Scientist: How does an antibody grip a mostly helical surface where acidic and basic side chains crowd around a few small, nonpolar ones? That is the problem posed by this site on bacterial large ribosomal subunit protein uL29.

The target sequence is: MRKDEFLNEIRDFDIDALRARNRELKMELMKLRFRKSFDTGFKEGWRLSQLRKDIARVQTVINEKLREGDNKRD

The starting Fv, with its heavy chain (HC) and light chain (LC), is: VH: QVQLTESGPGLVAPSQSLSITCTVSGFSLTNYGVHWVRQPPGKGLEWLVVIGRRGVAHYNSALKSRLSISKDNSKSQVFLKMNSLQTDDTAMYYCARYGSLQYWGQGTTLTVSS VL: DIELTQSPATLSVTPGDSVSLSCRASQSVSEFLHWYQQKSHESPRLLIKYVSISVSGIPSRFSGSGSGTDFTLSINSVETEDFGMYFCQQVRNWPLTFGGGTKLEIK

The two are predicted to dock like this:
């Protein structure tokens, strides 16, 4: 998924959806790392990089939403 | 408090078009999307369409050629249109805030009959 | 489209029984699965979001579990107000889809 499309999608999510997406991406990353460790024909290094970037993007949006909640409480 | 209210024509003849309005209060359409769900009498729920806060729509695959959705952020209204109505389009039509779906309208009944 | 299959179609029980309702997806929906209750002549009511998160005000006898393709709504000690329809919904992929529903009825 393109960066623009991914960001547009997750910015519409509430915090519970973002946390669920984050767990999903981390699970997928773990599974792909496991396959890499014993598959000598592994060719999905680009997918590992993509997953790391998407996880970072999701975490950024989570932090943005948490700061908005903190500001409301002040 | 969050509220959604559907309003529509009630009874429509086959082959005509439907227009239903969802009027929202307690939240802004610039911050949340809205989706439509229908339920034929005695049957299950069928998801129809969503319009996101930025105006991007996603449609039910089987109905996309007959559906359109739009909104007016300043009037807090979302508009559902459906063409070429048939008797099996008879259903309760609900709008709901997209996301957790914990805010649903009461629904409005559409009967398609000659 | 992701198909959700709910089973059983009808579940007849006596108040006080504990029950489990099944929802199975045609492909993984991860944790993007909601449960709704619908009583006669009412709008659907969200019970459980994202598999296991209870919505505020929902009785603690309702709980959800599962992940991927297999999901369960559990009701401990069914009460008379619990009878009605129960739907699962996946919110992972467009188009969003509902299961066909399980009717919980008095035996």
């Amino acid at each position: 998924m393109r960066k623009d499309e991914f960001l547009n999608e997750i910015r519409d999510f509430d915090i519970d959806a973002l946390r669920a997406r984050n767990r999903e991406l981390k699970m997928e990353l773990m599974k792909l790392r496991f396959r890499k460790s014993f598959d000598t024909g592994f060719k999905e290094g680009w997918r590992l990089s993509q997953l790391r970037k998407d996880i970072a993007r999701v975490q950024t949006v989570i932090n943005e939403k948490l700061r908005e909640g903190d500001n409301k409480r002040d | 408090q969050v509220q959604l209210t559907e309003s529509g024509p009630g009874l429509v003849a086959p082959s005509q078009s439907l227009s239903i309005t969802c009027t929202v209060s307690g939240f802004s359409l610039t911050n949340y999307g809205v989706h439509w769900v229908r339920q034929p009498p005695g049957k299950g729920l069928e998801w129809l369409v969503v319009i996101g806060r930025r105006g991007v729509a996603h449609y039910n695959s089987a109905l996309k050629s007959r559906l359109s959705i739009s909104k007016d952020n300043s009037k807090s209204q979302v508009f559902l249109k459906m063409n070429s109505l048939q008797t099996d389009d008879t259903a309760m039509y609900y709008c709901a805030r997209y996301g957790s779906l914990q805010y649903w309208g009461q629904g409005t009944t559409l009967t398609v009959s000659s | 489209d992701i198909e959700l299959t709910q089973s059983p179609a009808t579940l007849s029980v006596t108040p006080g029984d504990s029950v489990s309702l099944s929802c199975r997806a045609s492909q993984s929906v991860s944790e993007f699965l909601h449960w709704y209750q619908q009583k006669s002549h009412e709008s659907p009511r969200l019970l459980i979001k994202y598999v296991s998160i209870s919505v505020s005000g929902i009785p603690s006898r309702f709980s959800g579990s599962g992940s991927g393709t297999d999901f369960t709504l559990s009701i401990n000690s069914v009460e008379t107000e619990d009878f009605g329809m129960y739907f699962c919904q996946q919110v992972r992929n467009w188009p969003l889809t509902f299961g066909g529903g399980t009717k919980l009825e008095i035996k």

Colleague: Structures and outcomes here are computed, so every verdict on binding is a prediction from a modeled interface, not a measurement. Numbering runs sequentially along each chain.

At the start, HC R53 forms a salt bridge with target D12, while LC K49, E31 and R92 pair with target D16, R23 and E24, respectively. LC F32 rests against target A20 and R21, and LC Y50 against D16 and A17. Each mutant is compared with the baseline, the best design so far.

Scientist: What comes of R to L at HC position 54, with R to W at LC position 92?

Colleague: Predicted binding is far weaker. HC R54 only grazes target N8, but LC R92, in CDR-L3, bridges to E24 despite lying near the like-charged R21. The mutant has no reliable pose. Losing that bridge may matter, though the swaps aren't separated.

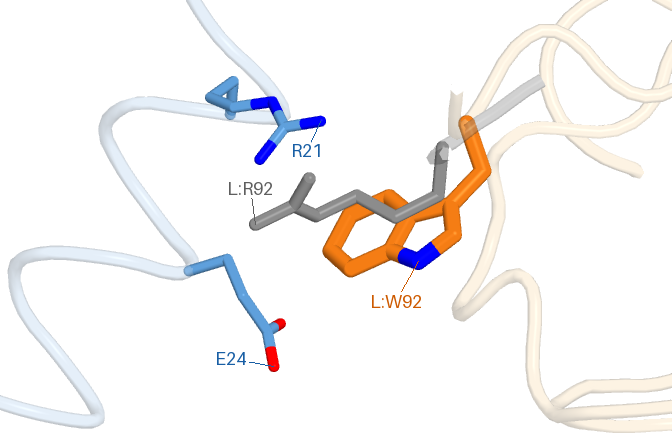
LC R to W at position 92 is shown near target R21 and E24, with the old side chain gray, the new one orange and target residues blue. Only one of the repeated predictions is pictured each time, with dashes for its possible hydrogen bonds; the text goes by what most predictions agree on, which may be fewer bonds.

Scientist: And E to Y at LC position 31, with R to K at LC position 92?

Colleague: This mutant badly underperforms in silico, with no dependable placement. Tyrosine lacks the charge that LC E31, in CDR-L1, offers target R23. Lysine stays positive but may not reach E24 as arginine does.

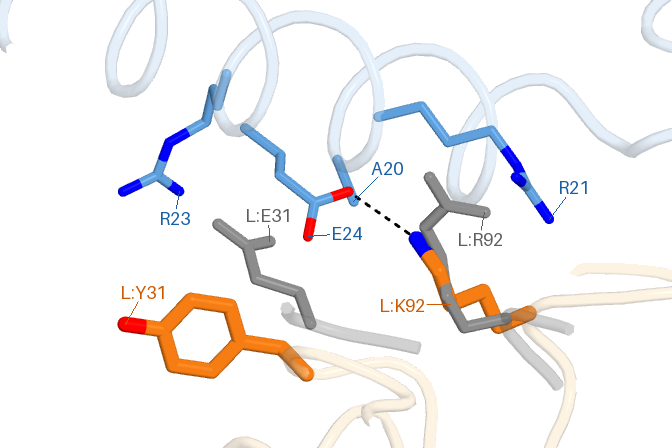
LC R to K at position 92 and E to Y at position 31 appear with target A20, R21, R23 and E24.

Scientist: What about K to D at LC position 49?

Colleague: Predicted binding is much weaker, and the pose becomes uncertain. This framework lysine pairs with target D16, so the swap probably turns attraction into repulsion.

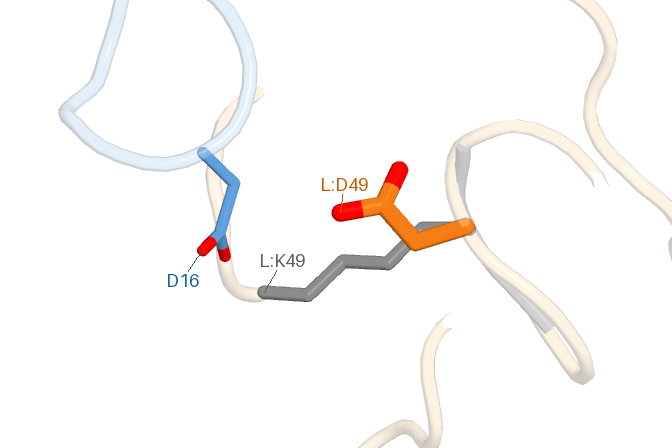
LC K to D at position 49 is overlaid on the baseline pose beside target D16.

Scientist: Take R to Q at HC position 54, with I to Y at LC position 53.

Colleague: It underperforms in silico. The glutamine only brushes target N8, R11 and D12. The tyrosine gives up isoleucine's packing against D16 and just grazes R23. HC R53 also trades its salt bridge to D12 for a hydrogen bond from its own backbone. Either loss could contribute.

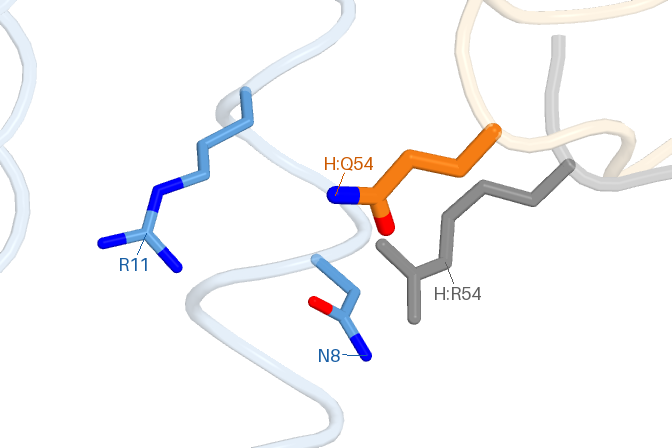
HC R to Q at position 54 is shown with target N8 and R11.

Scientist: How does Y to D at LC position 50 fare?

Colleague: Far weaker binding is predicted, without a trustworthy pose. The CDR-L2 tyrosine lies against target D16 and A17. Aspartate removes that ring and likely brings an unwelcome negative charge near D14 and D16.

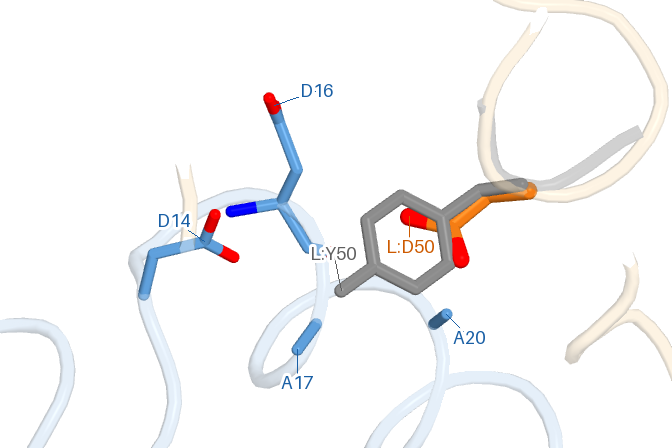
LC Y to D at position 50 is overlaid on the baseline pose with target D14, D16, A17 and A20.

Scientist: Suppose the LC takes S to H at position 30 and R to E at position 92.

Colleague: The mutant underperforms by a wide margin in silico and finds no clear pose. Both original residues touch target E24. Histidine may crowd it and glutamate may repel it, even with target R21 nearby as a possible partner.

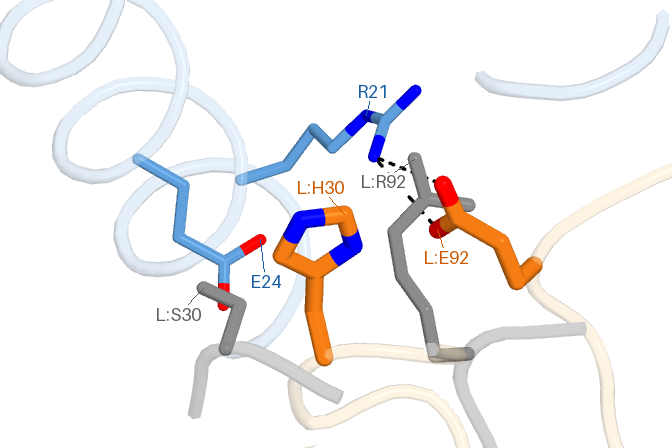
LC R to E at position 92 and S to H at position 30 appear with target R21 and E24.

Scientist: And F to Y at LC position 32, with Y to E at LC position 50?

Colleague: Predicted binding is again far weaker, with no credible pose. One swap adds a hydroxyl to the ring against target A20 and R21, and the other puts an acid by D16. The acid could suffice, given the aspartate result, so tyrosine at position 32 can't be judged.

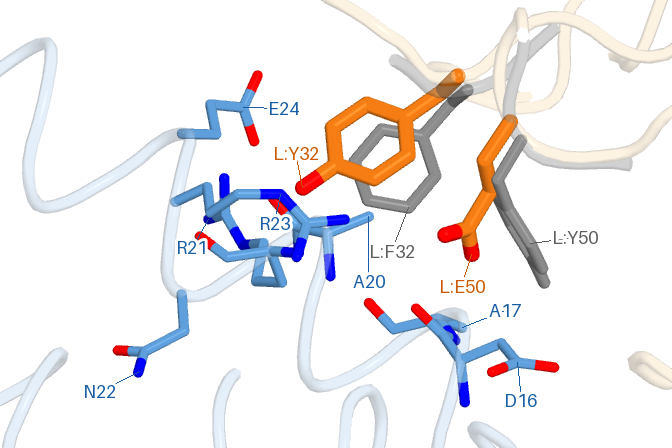
LC F to Y at position 32 and Y to E at position 50 are overlaid on the baseline pose near target D16, A17, A20, R21, R23 and E24.

Scientist: What of R to K at HC position 53, with R to Q at LC position 92?

Colleague: It falls far behind the baseline in silico, and its placement is unresolved. The arginines bridge to target D12 and E24. Lysine offers fewer hydrogen-bonding directions and glutamine has no charge, so both pairings may suffer.

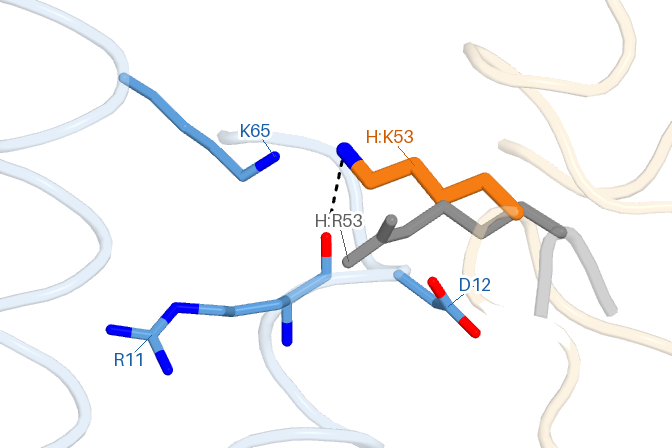
HC R to K at position 53 is shown with target R11, D12 and K65.

Scientist: How about S to V at LC position 30 alone?

Colleague: Predicted binding is much weaker, with no settled pose. Serine sits against target E24. A branched, nonpolar side chain may fit poorly beside that carboxylate, though the contact hardly explains so large an effect.

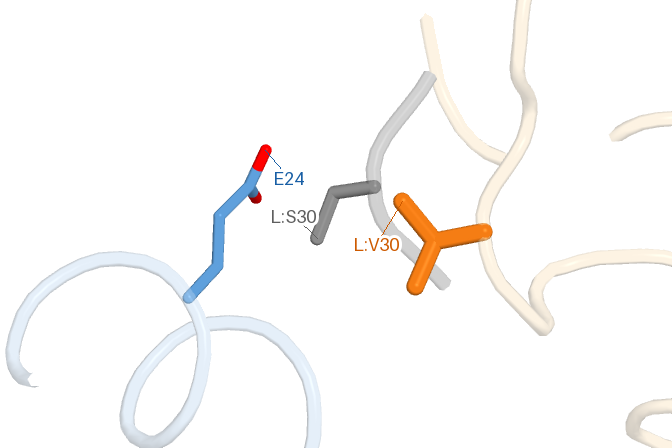
LC S to V at position 30 is shown beside target E24.

Scientist: Consider Y to W at LC position 50, with R to M at LC position 92.

Colleague: This pair underperforms heavily in silico and yields no convincing pose. Tryptophan may be too bulky against target D16 and A17, while methionine cannot form the salt bridge to E24. Neither can be singled out.

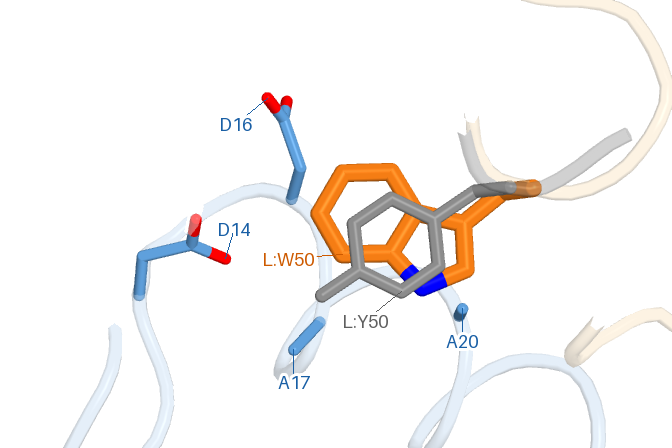
LC Y to W at position 50 is overlaid on the baseline pose with target D14, D16, A17 and A20.

Scientist: What happens with Q to H at HC position 102 and L to Y at LC position 96?

Colleague: Predicted binding is stronger, and both swaps enter the baseline. Neither of these CDR3 positions touches the target steadily, before or after. Yet hydrogen bonds appear from HC S100 to target D16 and from LC Y50 to D14. The pair may act indirectly, by adjusting how the loops sit.

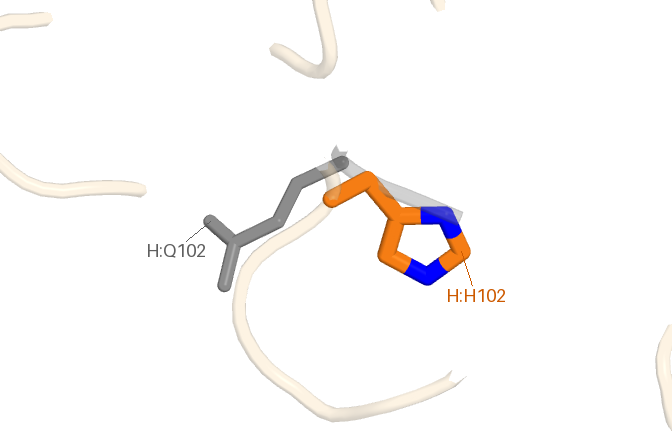
HC Q to H at position 102 is shown, with no target residue close enough to draw.

Scientist: And Y to L at HC position 98?

Colleague: Predicted binding is essentially unchanged. Neither side chain makes lasting target contact from this CDR-H3 position, which may explain the tolerance. The baseline keeps tyrosine.

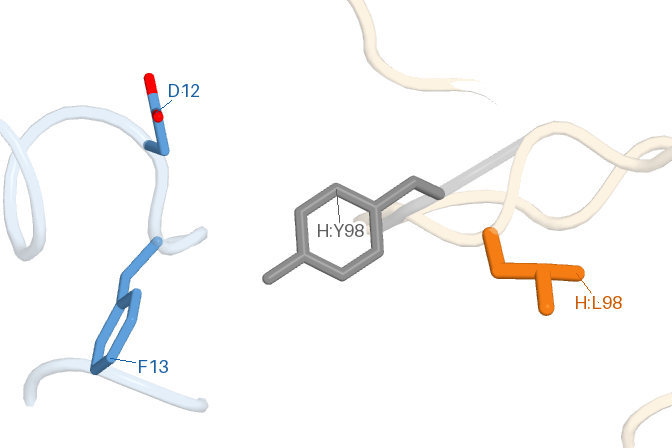
HC Y to L at position 98 appears with target D12 and F13.

Scientist: Take two HC swaps, G to L at position 52 and L to M at position 101.

Colleague: The mutant outperforms in silico and becomes the baseline. Leucine at 52, like glycine, only skims target D12, and position 101 stays out of steady contact. HC Y98 now packs against D12, while HC S100 loses its hydrogen bond to D16. A snugger fit around D12 may outweigh that loss, but neither swap gets individual credit.

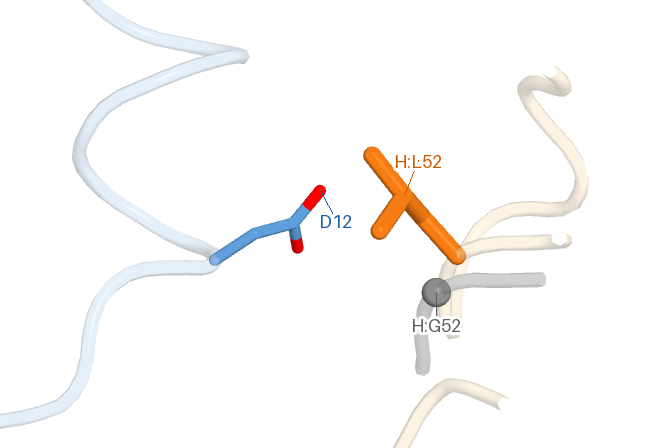
HC G to L at position 52 is shown beside target D12.

Scientist: What does Y to S at LC position 50 do?

Colleague: It makes predicted binding far weaker and leaves the pose in doubt. Tyrosine now both hydrogen-bonds to target D14 and covers D16 and A17. Serine keeps a hydroxyl and adds no charge, which suggests that the ring's reach and packing matter in themselves.

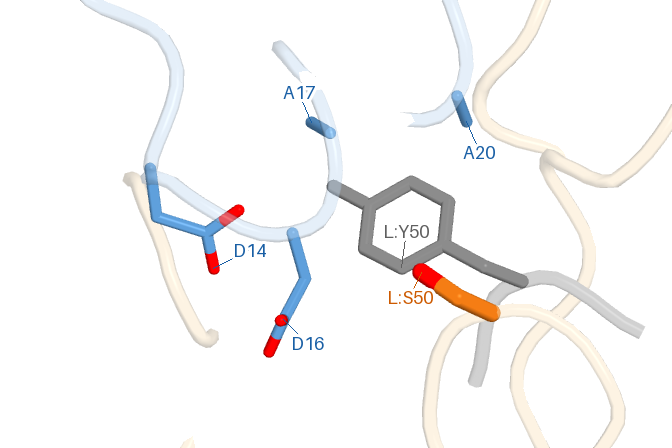
LC Y to S at position 50 appears with target D14, D16, A17 and A20.

Scientist: And E to D at LC position 31?

Colleague: In silico, it underperforms sharply. Glutamate packs against target R23 and forms a salt bridge, whereas aspartate, one carbon shorter, scarcely reaches it. A new hydrogen bond from LC S30 to target E24 doesn't compensate. Matching charge apparently needs matching length.

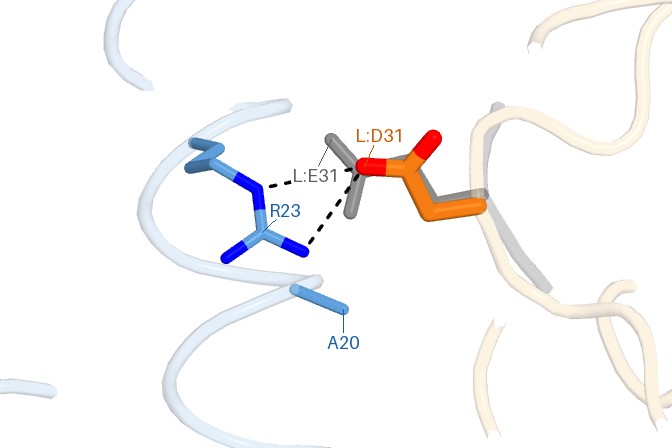
LC E to D at position 31 is shown with target A20 and R23.

Scientist: What about R to I at HC position 54?

Colleague: Stronger binding is predicted, so the swap is kept. In this baseline the arginine hydrogen-bonds to target N8, and isoleucine packs against it instead. Neighboring HC R53 gains packing against R11, a hydrogen bond to the backbone of N8, and another from its own backbone to D12. Isoleucine may help CDR-H2 settle closer. The earlier leucine and glutamine came with other swaps on a different baseline, so they aren't clean comparisons.

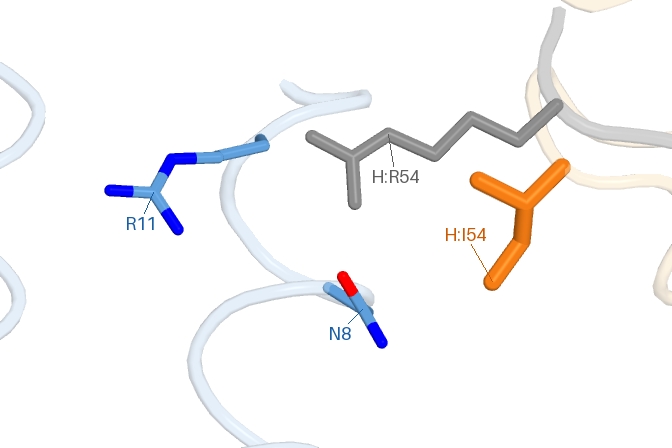
HC R to I at position 54 appears with target N8 and R11.

Scientist: Which design comes out best overall?

Colleague: That one, which far outperforms the start in silico and has a confidently modeled interface. It carries HC L52, I54, M101 and H102, plus LC Y96.

Its sequence is: VH: QVQLTESGPGLVAPSQSLSITCTVSGFSLTNYGVHWVRQPPGKGLEWLVVILRIGVAHYNSALKSRLSISKDNSKSQVFLKMNSLQTDDTAMYYCARYGSMHYWGQGTTLTVSS VL: DIELTQSPATLSVTPGDSVSLSCRASQSVSEFLHWYQQKSHESPRLLIKYVSISVSGIPSRFSGSGSGTDFTLSINSVETEDFGMYFCQQVRNWPYTFGGGTKLEIK

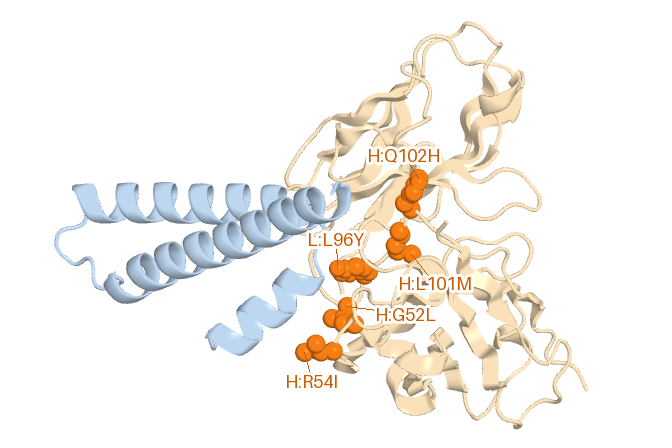
The whole final complex shows the target in pale blue and the binder in pale orange, with side chains that differ from the start as orange spheres.

Scientist: So what does this target want from a binder?

Colleague: The predictions favor opposite charges with enough reach: LC K49 for target D16, LC E31 for R23, HC R53 for D12 and LC R92 for E24. The two arginines are less firmly established, since neither is swapped alone.

Between those pairs, the models favor aromatic packing. LC Y50 covers target D16 and A17 while hydrogen-bonding to D14, and LC F32, also never swapped alone, lies over A17, A20 and R21. Small, polar LC S30 suits target E24, and LC I53 packs against D16. On the HC, L52 and Y98 pack against target D12, and nonpolar I54 against N8.

The predictions argue against acids near target D16, a shorter acid facing R23, losing the ring at LC position 50, and valine at LC position 30. They favor preserving those LC contacts while refining the fit around target N8 and D12, and exploring loop positions that don't touch the target directly.